The target was a thioesterase domain-containing protein.

Target sequence: MSYPAPCNFPGAFKSLKMSTNPTVKAGLSASEQRDLQHYMTTTWTRALLTQGGQIVIPCRARNVKSSSESNFYAKILATPGTFARYLCFHGRLSMDPTSGGKEKILTEMHSLVRLEGDLNGFSDTLHGGVVCTLFDESMGLVLAYNIHGGLINVPDQEFHGENEGAAGFAVFTGEMTTRFLAAIKTPQDVLVTAVVDKVVGRKFFVTASMKDQHGKVLATGKAVWIAARLPASKL

Starting minibinder sequence: MTAEEAKEVIREDLGDPDLELELLEEQDLKDDEGGDIKFFDFKAVVPSQDDPDIMQDSLVWIQVYKVDGETPPTIFVIPLEN

Here is the predicted structure of the unmutated complex.
Amino acid sequence: MSYPAPCNFPGAFKSLKMSTNPTVKAGLSASEQRDLQHYMTTTWTRALLTQGGQIVIPCRARNVKSSSESNFYAKILATPGTFARYLCFHGRLSMDPTSGGKEKILTEMHSLVRLEGDLNGFSDTLHGGVVCTLFDESMGLVLAYNIHGGLINVPDQEFHGENEGAAGFAVFTGEMTTRFLAAIKTPQDVLVTAVVDKVVGRKFFVTASMKDQHGKVLATGKAVWIAARLPASKL
Amino acid sequence: MTAEEAKEVIREDLGDPDLELELLEEQDLKDDEGGDIKFFDFKAVVPSQDDPDIMQDSLVWIQVYKVDGETPPTIFVIPLEN
Repeated sequence: MSYPAPCNFPGAFKSLKMSTNPTVKAGLSASEQRDLQHYMTTTWTRALLTQGGQIVIPCRARNVKSSSESNFYAKILATPGTFARYLCFHGRLSMDPTSGGKEKILTEMHSLVRLEGDLNGFSDTLHGGVVCTLFDESMGLVLAYNIHGGLINVPDQEFHGENEGAAGFAVFTGEMTTRFLAAIKTPQDVLVTAVVDKVVGRKFFVTASMKDQHGKVLATGKAVWIAARLPASKL
Repeated sequence: MTAEEAKEVIREDLGDPDLELELLEEQDLKDDEGGDIKFFDFKAVVPSQDDPDIMQDSLVWIQVYKVDGETPPTIFVIPLEN
């Protein structure tokens, strides 16, 4: 099944209509630029990026830091034999289902990932733990986008006085369930999508899926993330 | 398509007929079905996405699909951090 052709003639519309071209945020690394170029040459991934309203962003976990922060994703899993390509993008904001349609949030975050053989558990087959880490990272990204963007907030009373005087909160994985629906062969490119389902108090309910080039769902994930105040020294 | 023709397509798409574009790279690529793609990478100074009053160094990419003219070129802007 082919994707529809998303392209329109440039300049045919007034400024009120979105181009089908992806918008690219500042801060893409050289490797992310090469990954973008690559995914623009493959038909199924180009269709995703050119469907209109898509915004390509840097994946913060792929940035090497001066501390050990992100070493797992930015060093260990950033080799030709692991996640050889990694590109994050998202679409337009959607209505927050918990606000009765009054506020907009980002409900979905996407990552295109090239899975290579150093990630295998069985021969030619991706280790199941890699699925779990991809879901955890993708869920964290969509939540961080909403929280740091001020689109989702947790009122102070939900913390019950915990760390009184702290200057904010972070979210942490409380629990995660992963369902493995098909063997995941390497090498291949996959689409990982994280979805914010709802926010109840300090709890963020998030789901994720992993799909192959044909749209077949290879795995799904469900998680509850918990907002917690951090001591001011940790900010 | 030549680099000079690609510049004119970009100028029309971005609405800036005087846009200065410096060619950085030109590639002949293949899609996953064997179709030919011509890729051009230019450097330019364009308005920022966040604040149109601020000019920002950027890459401007154009991909031209060499099959018949039914598929329009894909043009997009990649902001650079200095």

All structures and binding effects here were computed rather than measured, and may be mistaken.

The first variant was D31N+Q63L. Binder D31, on strand 1, had grazed target T41 and T43, while Q63, on strand 3, had hydrogen-bonded to the backbone of target M40. The pair came out ahead of the start in the prediction and was carried forward. N31 rested against target T41, L63 lightly touched target L36, and the binder shifted, gaining hydrogen bonds from its D13 and D32 to target N21 and T41 while losing some other contacts. Leucine may have suited the nonpolar patch around L36 and M40, but neither change was tested alone.

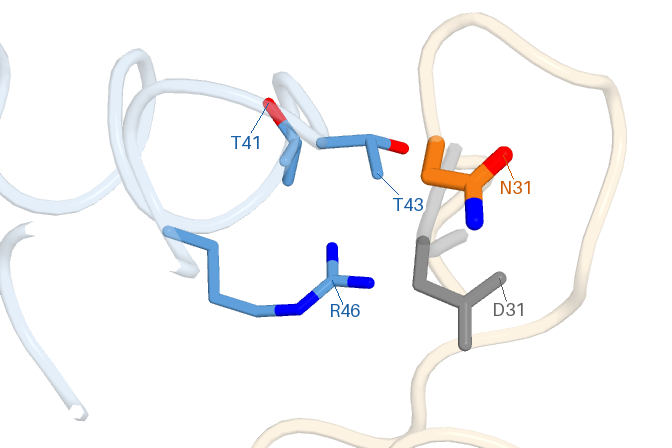
D31N beside target T41, T43 and R46, with the old side chain gray, the new one orange and target residues blue. Dashes in these pictures mark polar contacts in a single prediction; the description keeps to bonds found in a majority of the models.

In E12D+I37L+F76W, binder E12 on helix 1 had brushed target K17, I37 on strand 2 had rested on T41, and F76 on strand 4 had lain against P22, V24, L36 and M40. The variant scored far below the best design so far and was dropped. L37 still met target T41 and D12 had no stable partner, but the binder sat differently, with W76 against target M40, R46 and T50. The larger ring may not have fitted where phenylalanine had.

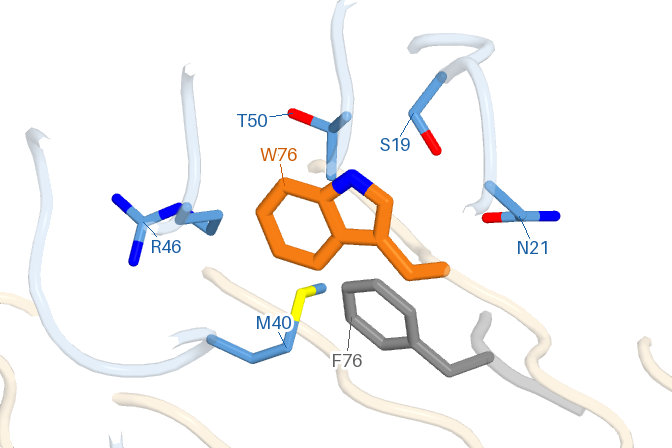
F76W with target S19, N21, M40, R46 and T50, the old binder overlaid on the new pose.

D32L+P47V altered a binder loop and strand 2. D32 had touched target T42 and hydrogen-bonded to the T41 backbone and to both the backbone and side chain of T43; P47 had made no lasting contact. Together the changes were expected to hurt greatly and were not kept. No reliable placement of the binder emerged. Leucine cannot accept aspartate's side-chain hydrogen bonds, a plausible cause, although replacing the proline might also have disturbed the fold.

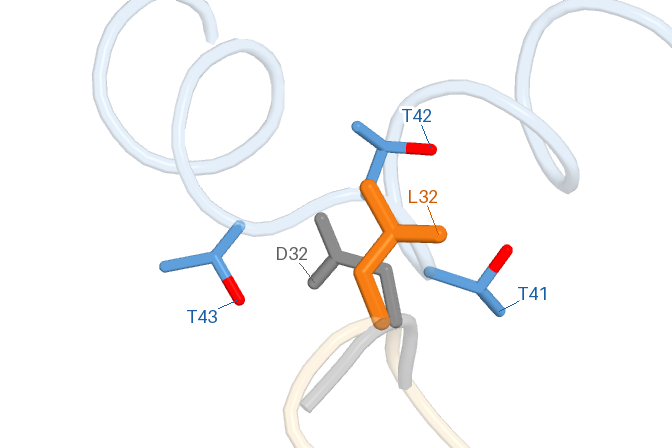
D32L near target T41, T42 and T43, the variant overlaid on the earlier design's pose.

P72T replaced a proline on binder strand 4 that had no persistent contact with the target. It scored above the best design so far and was adopted. T72 made no persistent contact either, but the binder shifted: its F39, Q49 and W61 regained target Q37, V24 and L36, respectively, while contacts made by its D13, N31 and E33 lapsed. The benefit was probably indirect, perhaps from freeing the strand of proline's backbone constraint.

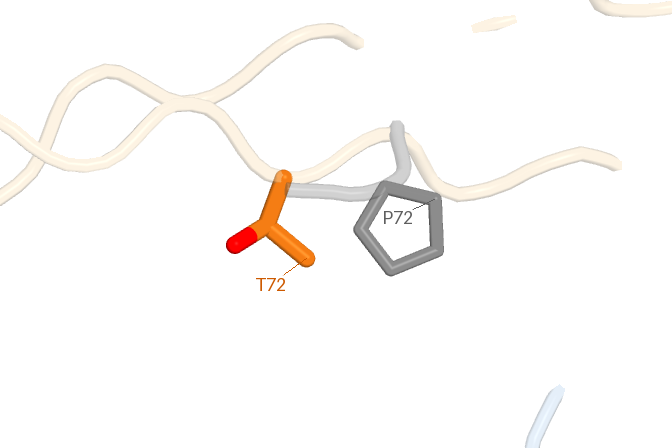
P72T, the old binder overlaid on the new pose, with no target residue near enough to draw.

W61H+E81Q changed binder W61 on strand 3, which had spanned Q33, L36 and Q37 of a target helix, and loop residue E81, which had rested on target G27. This variant came out far behind in the prediction and was discarded. Q81 still met G27, but H61 had no stable contact. The smaller, more polar histidine probably could not cover the helix as tryptophan had.

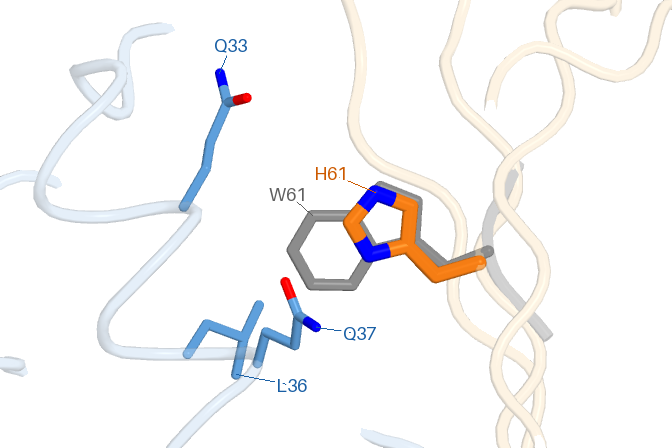
W61H with target Q33, L36 and Q37.

Next came L29M+E33Y+I75M. Binder L29 on strand 1 had lain against target Q37 and T41, loop residue E33 had grazed T43, and I75 on strand 4 had hydrogen-bonded through its backbone to N21. The combination scored below the best design so far and was set aside. Both methionines preserved the earlier contacts, and binder Y33 settled against target T43, so the contacts did not explain the decline.

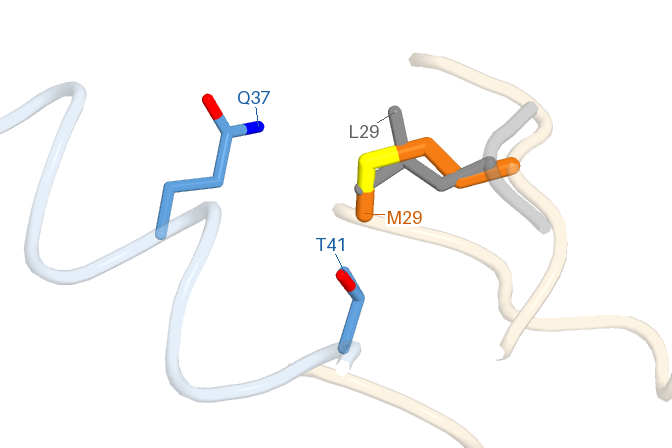
L29M with target Q37 and T41.

F39L+L63V+V77M involved binder strands 2, 3 and 4, where F39 had leaned on target Q37, and L63 and V77 had only brushed target M40 and V24, respectively. The prediction put it far behind, and it was not retained. The binder could not be placed with confidence, leaving its contacts unknown. Shrinking two side chains that faced the same target helix may have left too little surface to meet it.

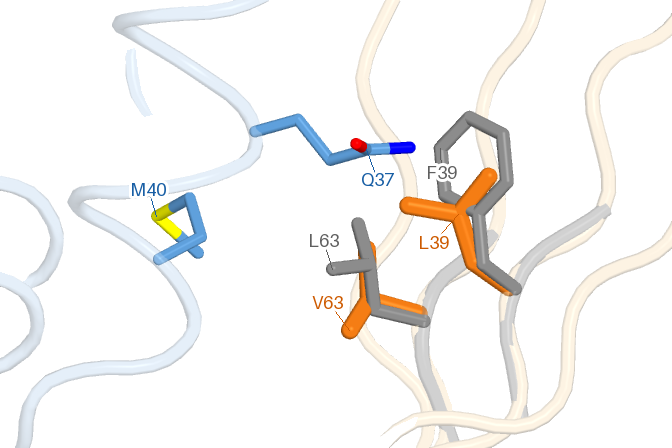
F39L and L63V near target Q37 and M40, the variant overlaid on the earlier design's pose.

E81S shortened the binder loop residue that had rested on target G27. It scored about level with the best design so far, and E81 stayed. S81 had no regular partner, suggesting that the glutamate's contact contributed little. This also pointed to W61H as the likelier source of the loss in W61H+E81Q.

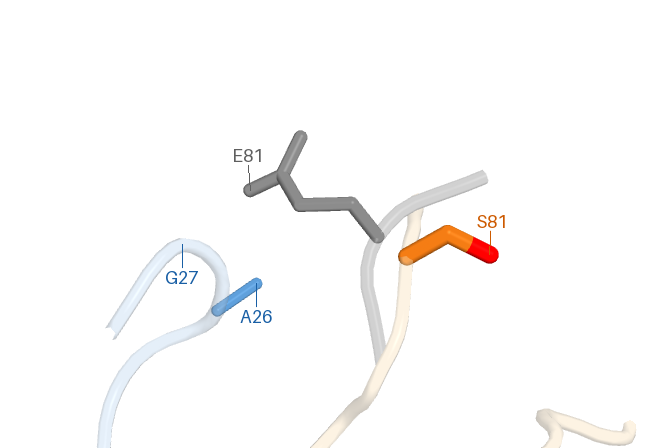
E81S with target A26 and G27.

In E12Y+N31D+E81D, binder E12 on helix 1 had lacked a stable contact, N31 on strand 1 had grazed target T41, and loop residue E81 had met target G27. The variant came out ahead in the prediction and became the best design so far. Y12 lay against target F9, the restored D31 met T41 and formed a salt bridge with R46, and D81 hydrogen-bonded to the G27 backbone. The binder also shifted, bringing its E5 and V9 onto target F13, and V9 onto target L16. Aromatic packing, charge pairing and the hydrogen bond could each have helped, but their shares were not separated.

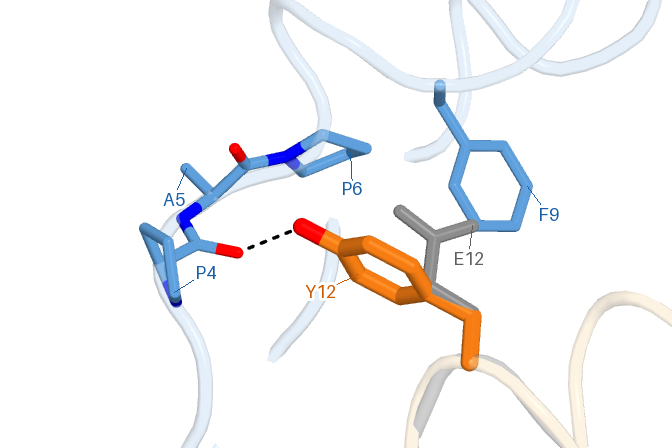
E12Y with target P4, A5, P6 and F9, the old binder overlaid on the new pose.

T71S removed a methyl group from binder strand 4, where T71 had touched target L16 and shared a backbone hydrogen bond with target K17. The change was expected to hurt substantially and was rejected. S71 held neither contact, and the binder shifted so that its E5 and V9 lost their contacts in the target's F13 and L16 patch. Branched threonine favors strand geometry and offers more nonpolar surface, which may have held this region in register.

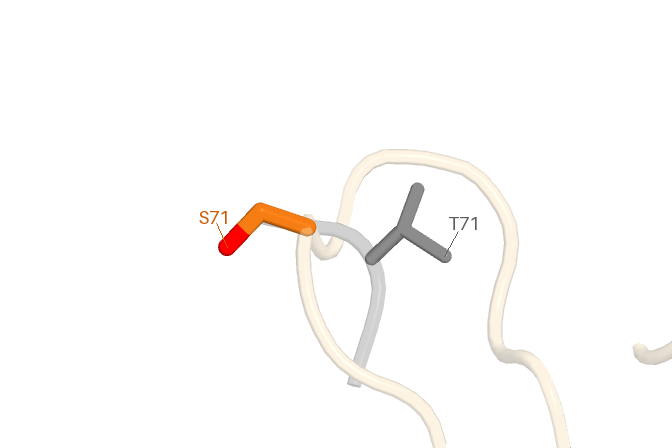
T71S, the old binder overlaid on the new pose, with no target residue within drawing range.

E5D shortened a side chain on binder helix 1 that had rested against target F13. The prediction was essentially unchanged, and E5 was retained. D5 also met F13, so this contact apparently tolerated either length of acidic side chain.

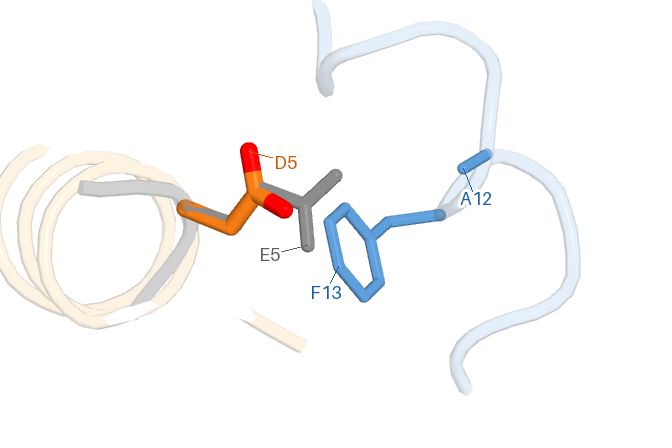
E5D with target A12 and F13.

E5H+D13K replaced two acids on binder helix 1: E5 had met target F13, while D13 had touched target M18 and hydrogen-bonded to N21. The variant came out neither ahead nor behind and was not adopted. H5 only grazed target A12, whereas K13 kept M18 and hydrogen-bonded to the target S19 backbone. Binder Y12 also reached M18, so gains may have offset losses.

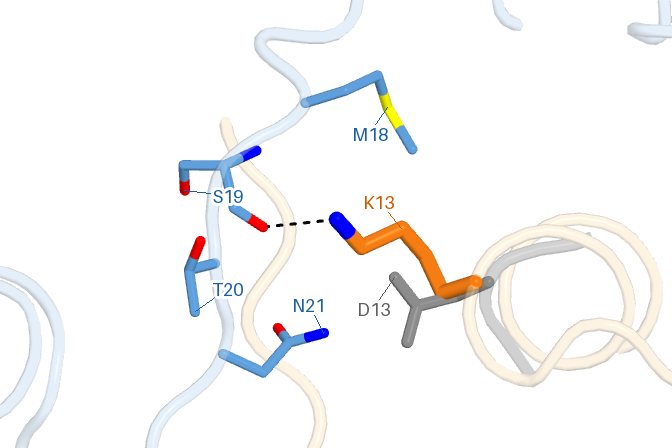
D13K with target M18, S19, T20 and N21.

E8D+L59M altered two marginal contacts, those of binder E8 on helix 1 with target F13 and of binder L59 on strand 3 with target Q33. It scored much like the best design so far, which stayed in place. Both new residues lay more fully against the same partners, suggesting that extra contact at these edges was worth little.

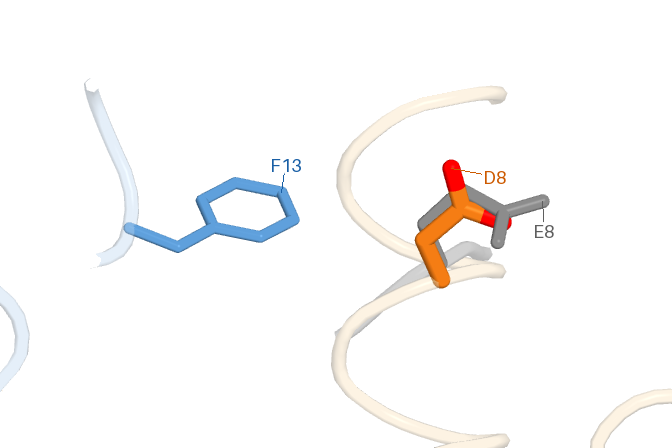
E8D with target F13.

In D32A+E70L, binder loop residue D32 had held target T41, T42 and T43, and E70 on strand 4 had lain along target K17. The pair came out behind in the prediction and was dropped. A32 kept the backbone bond to T41 and the contact with T42 but lost the hydrogen bonds to T43, while L70 touched target S15 and K17. As with D32L, losing the carboxylate was a likely cost, although neither replacement was tested alone.

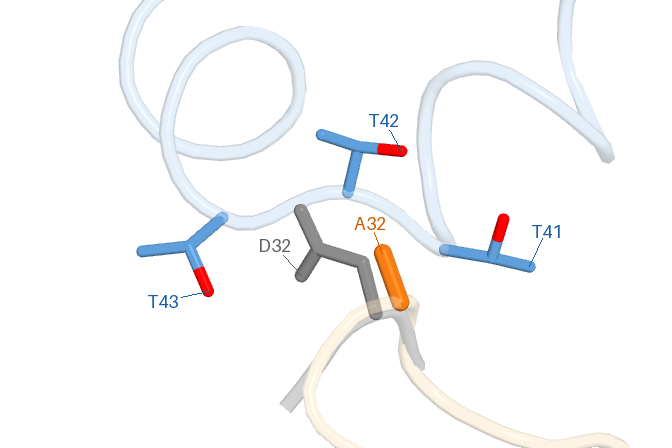
D32A with target T41, T42 and T43.

L59D+L63M+P79L changed binder strands 3 and 4. L59 had brushed target Q33, L63 had rested on target M40, and P79 had lain against target V24 and A26. Scoring far below the best design so far, the variant went no further. The binder took a different position, with its D59 at target S19, M63 at L36, and L79 at F9 and L16. Losing the proline's fit or adding a charge near the target helix might have disfavored the earlier arrangement.

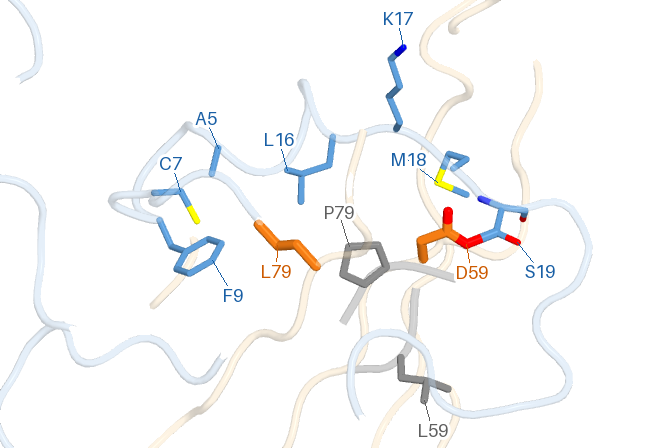
P79L and L59D with target F9, L16, S19 and nearby residues, the old binder overlaid on the new pose.

F39T+P73H replaced binder F39 on strand 2, which had met target Q37, and P73 on strand 4, which had met target L16 and M18. It was expected neither to help nor to hurt appreciably, and was not carried forward. T39 had no stable partner, H73 only grazed target N21, and binder helix 1 lost several contacts, although binder P79 regained target K25. The contacts did not explain why these losses cost so little.

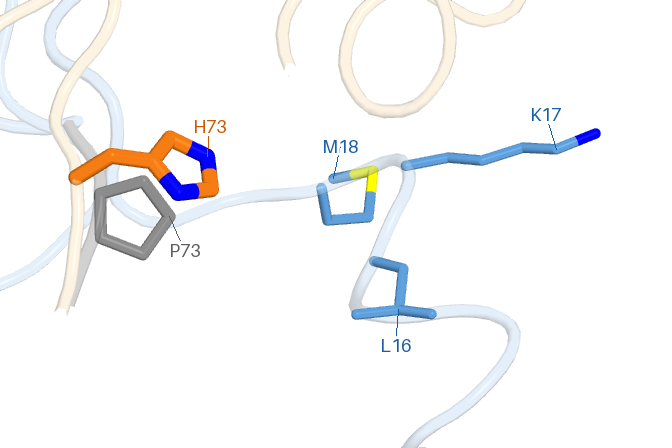
P73H with target L16, K17 and M18.

In D13L+K30L+W61Y, binder D13 on helix 1 had engaged target M18 and N21, K30 on strand 1 had grazed T41, and W61 on strand 3 had covered Q33, L36 and Q37. The variant fell far behind in the prediction and was discarded. Each new side chain made only glancing contact: L13 with target L16, L30 with T41, and Y61 with Q33 and Q37. Taken with W61H, this suggested that a smaller ring could not replace tryptophan, though losing the hydrogen bond at binder position 13 may also have mattered.

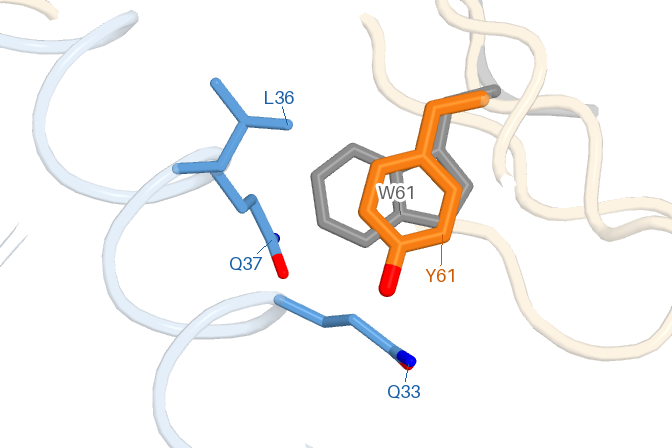
W61Y with target Q33, L36 and Q37.

The best design overall carried E12Y+Q63L+P72T+E81D, with position 31 back at its original aspartate. It scored far above the start, and its interface was predicted with confidence.

Final sequence: MTAEEAKEVIRYDLGDPDLELELLEEQDLKDDEGGDIKFFDFKAVVPSQDDPDIMQDSLVWILVYKVDGETTPTIFVIPLDN

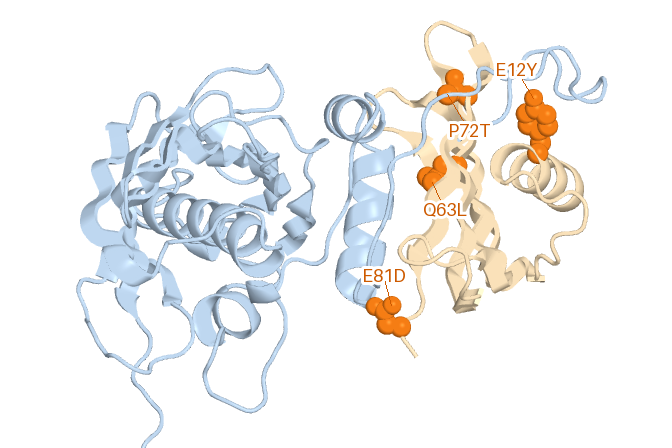
The whole final complex, with the target pale blue, the binder pale orange and side chains that differ from the start as orange spheres.

The predictions favored a binder whose sheet covered the target helix from Q33 to T41 with large nonpolar side chains: tryptophan at binder position 61 and phenylalanine at 76, accompanied by leucine at 63. At one end of that helix they favored aspartates, with binder D32 hydrogen-bonding to target T43 and D31 pairing with target R46. Binder strand 4 followed the target's long loop from L16 to A26, where threonine was preferred to serine at 71 and to proline at 72, the only preferences established by single changes. Binder V9 and Y12 added nonpolar cover around target F9, F13 and L16, while binder positions 5, 8 and 81 tolerated other polar residues.

The predictions argued against smaller rings at binder position 61, a bulkier ring at 76, nonpolar replacements at 32 and serine at 71. Combinations that replaced L63 along with other sheet residues also fared poorly. Apart from T71S, these warnings came from changes made together, so the blame on any one position remained an inference.